Engineer: The target is a SecDF P1 head subdomain-containing protein from Alloalcanivorax: MWRCVWGILFAVSATATMAAEPNPVAKQGEAFRVSPACLASAEAGVEDQTGLPVLYIRLDGAGGELLHDFTASRVGHTMRLVDGSGEPLMASAPVIQSPLDRALMLTGFESRREAEAVAKRLRRGDGACGPL

The starting nanobody, numbered sequentially, is: QVKLQESGGGLVQPGESLTLSCAVSVRSISDYALGWYRQAPGKQREMVASIYAFGLPAYLDSVKGRFTVSRDNTKNTVKLQMNSLKPEDTAIYYCNARDLGSPKGDKYWGQGTQVTVSS

In silico complex, binder last:
């Protein structure tokens, strides 16, 4: 009688998740959407004073008020500017140094060509302007 | 129509510090890129530091780690802290404001303040 070994299969679901993942830094900034809904103009250029590629953005009156209200209480914090699809306009999330109004000059582009590409994306985006 | 007034220049020894200040006569400095430029005799005016309402300051490579630009939002002032001063830093220092509302925005200059670092 050599066939009475009952292998009792206990499936132990080991879903033990090891230590918590480090907190990603790049996700903590507040986001503000810029889209055709509030975009008055976007123009790539080179800032004379620094020689760096830049993107000049001007919001309409309503967009400027939204941005001012959002930034006035967030001086010293970081902010991400995003297009209609949620894609960042800049590689970084810069610090708000003072309340913003309608006029923005974005920096951190590798070239004027990159800044121009971002300007084109802004003109084609969807969604309302404002905090996400 | 924008008025800029610098102060804090003077004569110092190498390794000493100075703080330059610029009062900006505008309703809100948020609409301006603000900066410090310098011009030594026989040289072109060069950007020393720039500060923006949004984003990191920019510095001339030769002053990085020694100079710090900052703003006081309540007093509409821009400051330049200059540490570890060298004879090469001798120049007239100008405060500058540029209107962010235009891609070719108007530039405004102060009268300048002399900084002399004697050896």
């Amino acid at each position: 009688m050599w066939r009475c070994v009952w292998g009792i299969l206990f499936a132990v679901s080991a879903t033990a998740t090891m230590a918590a993942e480090p907190n990603p830094v790049a996700k903590q900034g507040e986001a503000f959407r810029v889209s055709p809904a509030c975009l008055a103009s976007a123009e790539a250029g080179v800032e004379d004073q620094t020689g760096l590629p830049v993107l000049y953005i001007r919001l309409d009156g309503a967009g400027g008020e939204l941005l001012h209200d959002f930034t006035a209480s967030r001086v010293g914090h970081t902010m991400r500017l995003v297009d209609g699809s949620g894609e960042p306009l800049m590689a970084s999330a810069p610090v708000i140094q003072s309340p913003l109004d309608r006029a923005l000059m974005l920096t951190g582009f590798e070239s004027r060509r990159e800044a121009e590409a971002v300007a084109k994306r802004l003109r084609r985006g969807d969604g309302a302007c404002g905090p996400l | 129509q924008v008025k800029l007034q610098e102060s804090g220049g003077g004569l110092v020894q190498p390794g000493e510090s100075l703080t330059l200040s610029c009062a900006v006569s505008v309703r809100s400095i948020s609409d301006y890129a603000l900066g410090w430029y310098r011009q030594a005799p026989g040289k072109q005016r060069e950007m020393v530091a720039s500060i923006y309402a949004f984003g990191l300051p920019a510095y001339l490579d030769s002053v990085k780690g020694r100079f710090t630009v900052s703003r006081d939002n309540t007093k509409n002032t821009v400051k330049l802290q200059m540490n570890s001063l060298k004879p090469e830093d001798t120049a007239i220092y100008y405060c500058n404001a540029r209107d962010l509302g235009s891609p070719k925005g108007d530039k405004y200059w102060g009268q300048g303040t002399q900084v002399t670092v004697s050896s």

Analyst: Every structure and binding outcome here is computed, not measured.

Engineer: The binder's CDR2 Phe54 lies against target Met79, Leu81, Pro94, Ile96, Leu100 and Leu106. How does Phe54Ser compare with the starting design?

Analyst: Its predicted affinity falls far short. No reliable complex emerges, probably because a small polar serine cannot fill that hydrophobic pocket.

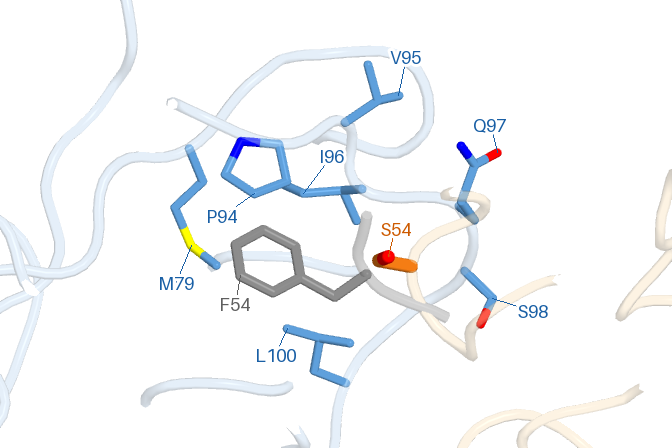
Phe54Ser overlaid on the earlier pose near target Met79, Pro94 and Leu100, with the old side chain gray, the new orange and the target blue. Dashes in these pictures mark polar contacts in a single prediction; only those that persist from model to model count as bonds in the text.

Engineer: Our CDR3 Pro103 rests on target Glu43 and Tyr56. Is Pro103Val tolerated?

Analyst: Yes, with predicted affinity about unchanged. Similarly compact, valine keeps both contacts and adds a backbone hydrogen bond to Glu43. The starting design remains the running best.

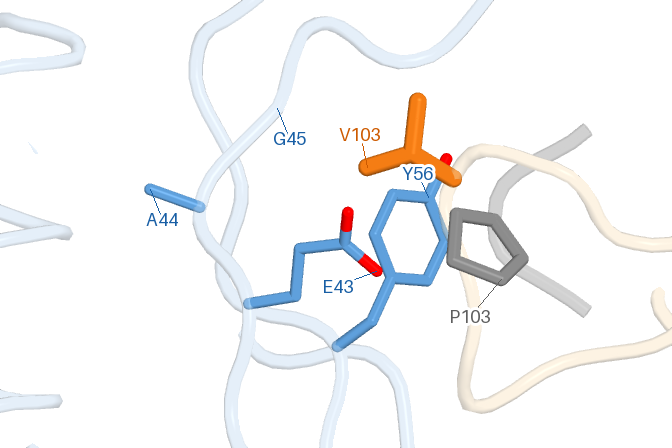
Pro103Val beside target Glu43 and Tyr56.

Engineer: Our CDR2 Tyr52 hydrogen-bonds to target Glu47 and touches Met105. Characterise the effect of Tyr52Thr.

Analyst: Very unfavourable for predicted binding, with no dependable pose. This design appears to rely on contacts that threonine is too short to make.

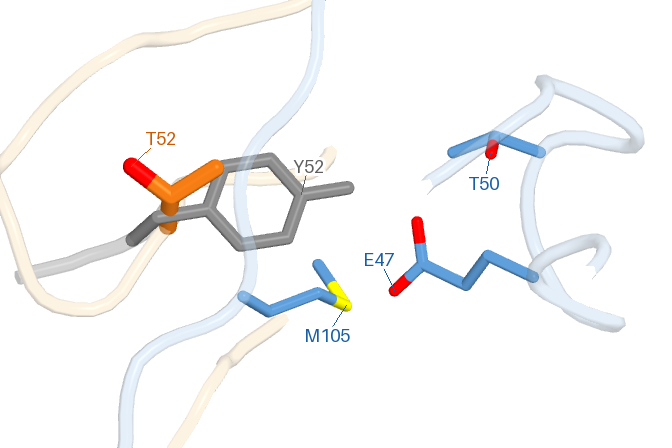
Tyr52Thr overlaid on the earlier pose near target Glu47 and Met105.

Engineer: Our CDR2 Ala58 only grazes target Thr50. Would you expect Ala58Tyr to help?

Analyst: Yes, it should help, and it becomes the running best. The ring settles against Thr50, and our framework Met47 gains contact with target Gln49. Fuller coverage of this loop probably explains the gain.

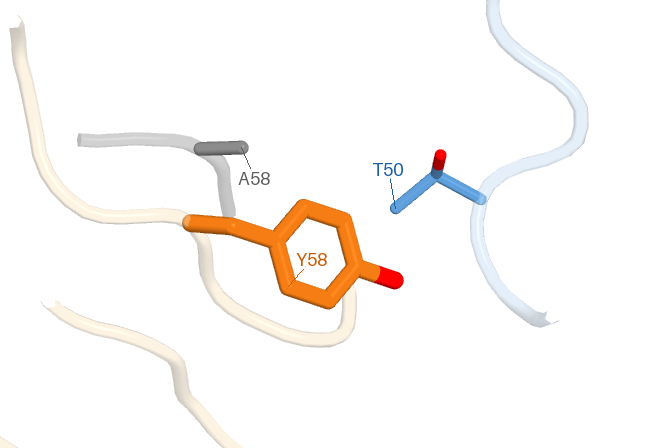
Ala58Tyr beside target Thr50.

Engineer: Our Phe54 fills its pocket, and our CDR3 Leu100 touches target Met105. Rate Phe54Ile + Leu100Trp: helps, hurts or neutral?

Analyst: It hurts predicted binding. Tryptophan reaches target Tyr56 as well as Met105, but isoleucine loses several pocket contacts, including Leu81 and Leu106. An underfilled pocket is plausible, though either change could be responsible.

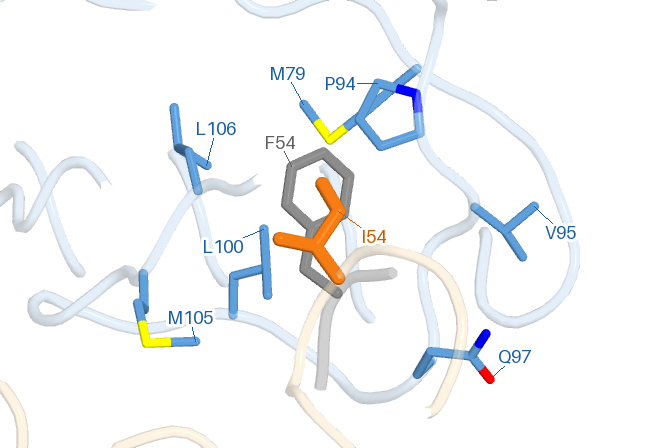
Phe54Ile among target Met79, Pro94, Leu100 and Leu106.

Engineer: Our CDR1 Ala33 has no steady partner, and our Leu100 still meets target Met105. Predict the outcome of Ala33Val + Leu100Ala.

Analyst: Complex formation is predicted to be strongly favoured, making this the running best. Valine now contacts Met105, while alanine brushes that strand. Our Tyr52 trades its Glu47 hydrogen bond for one to the backbone of target Ala103, and meets target Leu100 and Leu104. Redistributing bulk may allow a closer fit, but neither change can take sole credit.

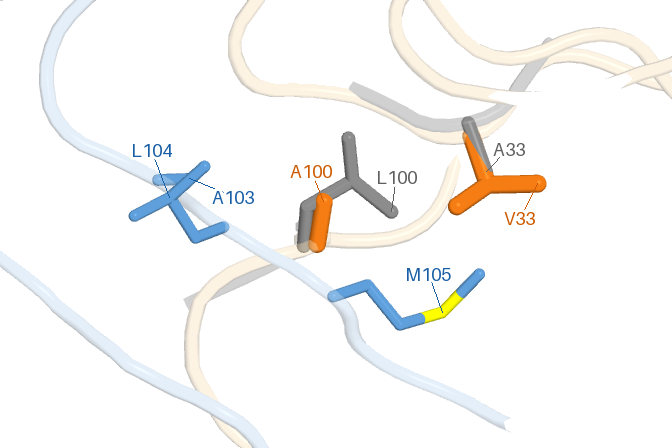
Ala33Val + Leu100Ala beside target Ala103, Leu104 and Met105.

Engineer: Our CDR1 Asp31 sits near target Asp101 and hydrogen-bonds to the backbone of Arg102 and Ala103. Our CDR3 Gly101 skims the target around Arg58. How does Asp31Leu + Gly101Lys compare with the running best?

Analyst: It falls far short in predicted affinity. The pose shifts, leucine touches Asp101 without making those hydrogen bonds, and lysine finds little contact. The lost bonds, or a positive charge near Arg58, may outweigh relief of the repulsion between aspartates.

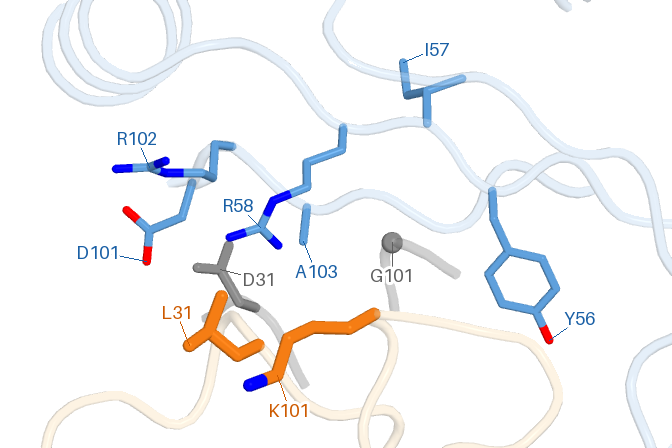
Asp31Leu + Gly101Lys near target Arg58, Asp101, Arg102 and Ala103.

Engineer: The backbone of our CDR2 Gly55 hydrogen-bonds to target Val95 and Gln97, and our CDR3 Asp99 forms a salt bridge with target Arg58. Is Gly55Glu + Asp99Gln tolerated?

Analyst: No, much predicted affinity is lost. Glutamate bonds to target Thr107 in place of glycine's partners, and neutral glutamine has no steady contact. Losing either the backbone bonds or the salt bridge could explain it.

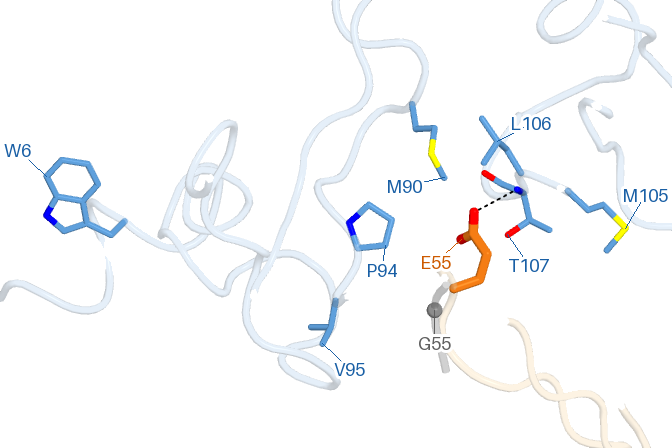
Gly55Glu near target Val95, Leu106 and Thr107.

Engineer: Our Tyr52 now touches target Leu100, Leu104 and Met105 and bonds to the backbone of Ala103 and Met105. Characterise Tyr52Arg.

Analyst: Strongly unfavourable for modelled binding. Arginine keeps a Met105 contact and forms a salt bridge with target Glu47, but gives up the rest. A long, charged side chain may suit this largely nonpolar spot poorly.

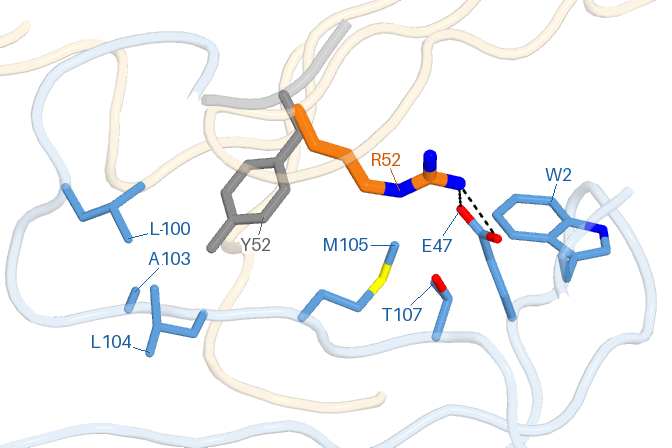
Tyr52Arg near target Glu47, Leu104 and Met105.

Engineer: Our Asp31 and Gly55 both hydrogen-bond to the target's backbone. Would you expect Asp31Glu + Gly55Trp to help?

Analyst: No, it should greatly hinder engagement. Glutamate gains a salt bridge with target Arg58 but stays near Asp101, and tryptophan lies against target Met105 and Thr107. Both positions lose their hydrogen bonds, which these contacts apparently cannot replace, though the blame cannot be divided.

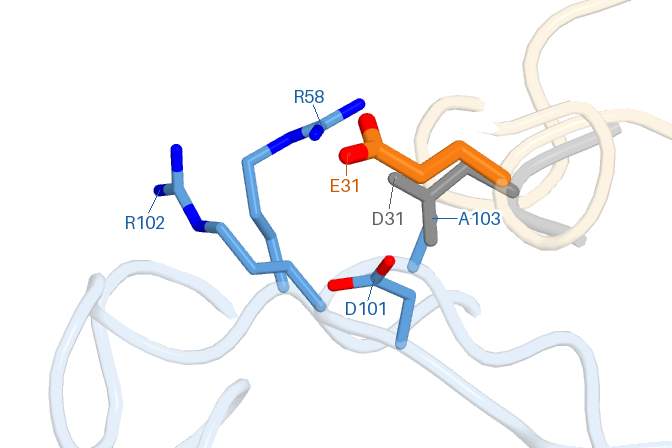
Asp31Glu near target Arg58, Asp101 and Ala103.

Engineer: Our Tyr52 still lies along target Ala103 to Met105. Rate Tyr52Thr, now with Val33, Tyr58 and Ala100 present.

Analyst: It helps predicted binding and becomes the running best. Threonine only skims target Met105 and Thr107, and our Ala53 loses its backbone bonds to Gln97 and Ser98. However, our Phe54 reaches target Leu104, and our Tyr58 reaches target Leu52. The same change fares badly in the starting design, so the intervening changes probably make the ring dispensable, letting its neighbours settle closer.

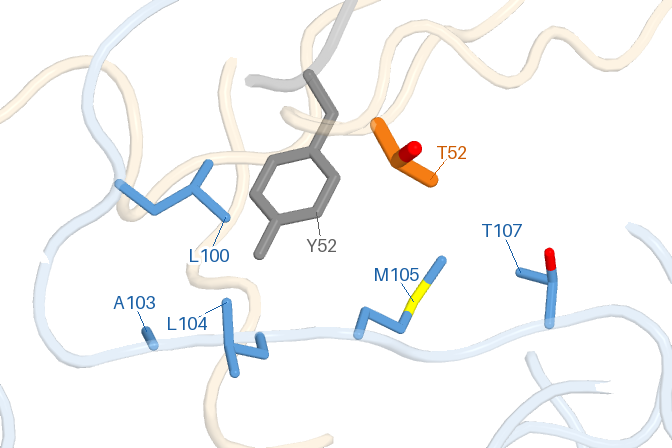
Tyr52Thr near target Leu104, Met105 and Thr107.

Engineer: Our Pro103 still rests on target Glu43 and Tyr56. Predict the outcome of Pro103Tyr.

Analyst: Complex formation is predicted to be strongly disfavoured, and no credible pose appears. Since valine is tolerated earlier, the ring may simply be too large.

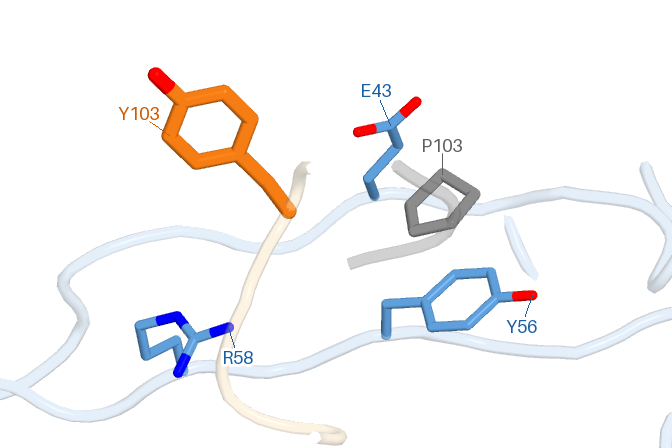
Pro103Tyr overlaid on the earlier pose near target Glu43, Tyr56 and Arg58.

Engineer: At that same contact, how does Pro103Phe compare with the running best?

Analyst: Its predicted affinity is far lower, again without a reliable pose. Omitting the hydroxyl rescues nothing, which points to aromatic bulk as the problem.

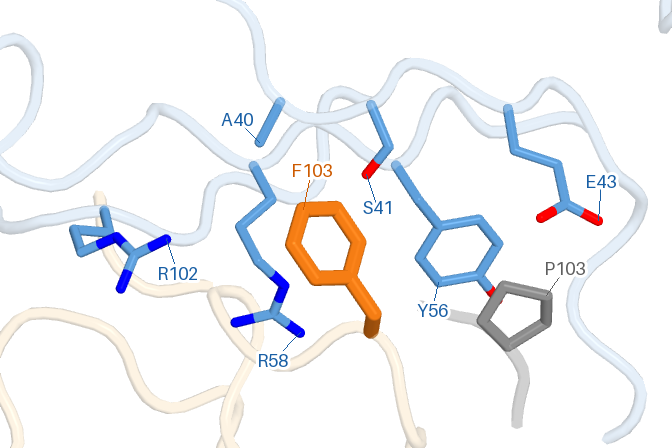
Pro103Phe overlaid on the earlier pose near target Glu43, Tyr56 and Arg58.

Engineer: Our Asp99 pairs with target Arg58. Is Asp99Ile tolerated?

Analyst: No, predicted affinity drops sharply and the binder's placement becomes uncertain. Like glutamine, isoleucine lacks the charge, suggesting that this salt bridge is an anchor.

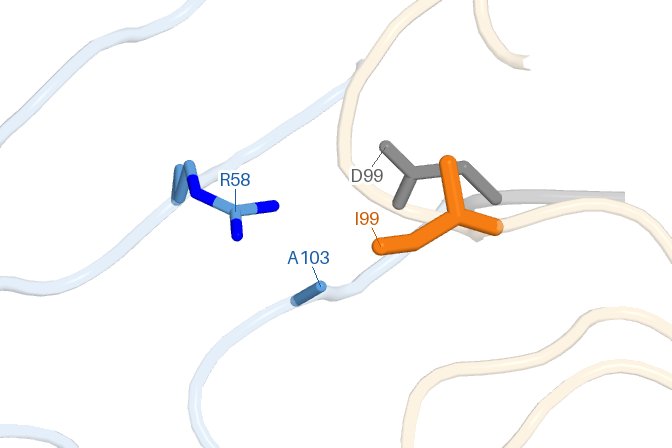
Asp99Ile near target Arg58 and Ala103.

Engineer: Our Ala100 nestles against target Ala103, Leu104 and Met105, with a backbone hydrogen bond to Met105. Characterise Ala100Leu.

Analyst: Very unfavourable for predicted binding, with no convincing complex. The starting design accommodates leucine, but with Val33 and Thr52 present, the closer fit probably leaves it no room.

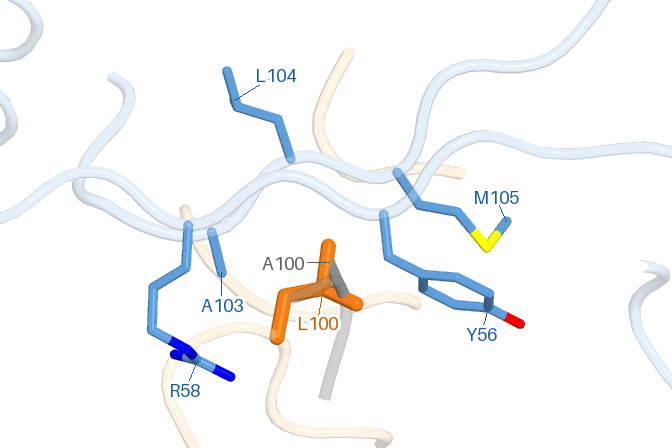
Ala100Leu overlaid on the earlier pose near target Ala103, Leu104 and Met105.

Engineer: Our Tyr58 covers target Thr50 and Leu52. Would you expect Tyr58Leu to help?

Analyst: No, it should hinder engagement. Leucine only grazes Thr50, as alanine does, although our Ala53 regains its backbone bonds. A broad ring seems to span this patch better.

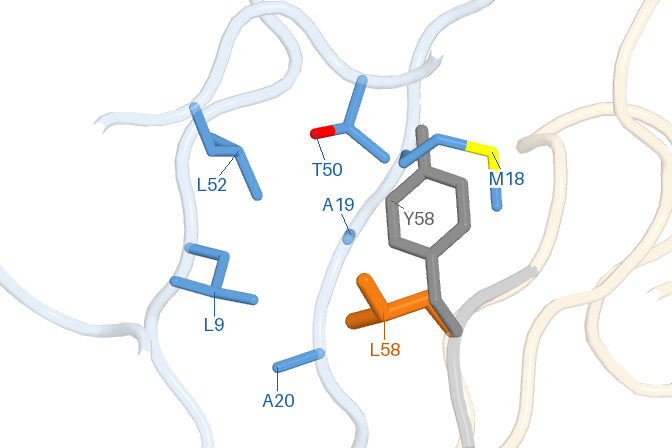
Tyr58Leu, with the old binder overlaid on the new pose, near target Thr50 and Leu52.

Engineer: Which design is best overall?

Analyst: The one carrying Ala33Val + Tyr52Thr + Ala58Tyr + Leu100Ala, predicted to bind far better than the start: QVKLQESGGGLVQPGESLTLSCAVSVRSISDYVLGWYRQAPGKQREMVASITAFGLPYYLDSVKGRFTVSRDNTKNTVKLQMNSLKPEDTAIYYCNARDAGSPKGDKYWGQGTQVTVSS

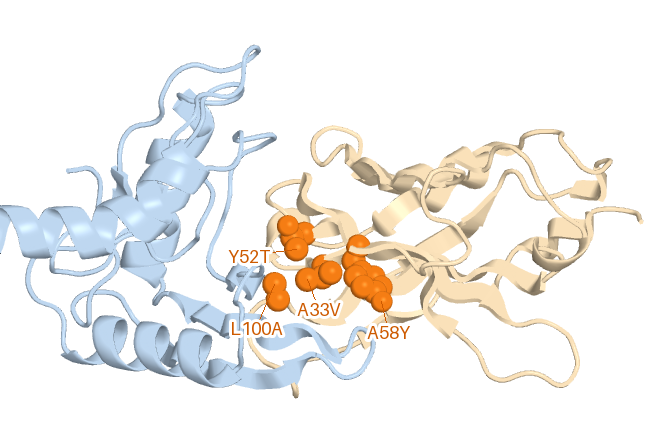
The final complex, with the target pale blue, the binder pale orange and the changed side chains as orange spheres.

Engineer: What does this target want from a binder?

Analyst: The predictions favour aromatic rings at two binder positions: Phe54 in the target's hydrophobic pocket and Tyr58 over its Thr50 and Leu52. Around target Met105 they favour small side chains, Val33 and Ala100, with Thr52 helpful only once the other changes are present. Binder Asp99 and Arg98 supply salt bridges to target Arg58 and Glu47, though Arg98 is never varied.

They also favour keeping the binder's Asp31, Gly55 and Gly101, although that evidence comes only from paired changes. Avoid shrinking binder position 54, removing the charge at 99, placing arginine at 52, restoring bulk at 100 or putting an aromatic ring at 103, where a compact residue fits.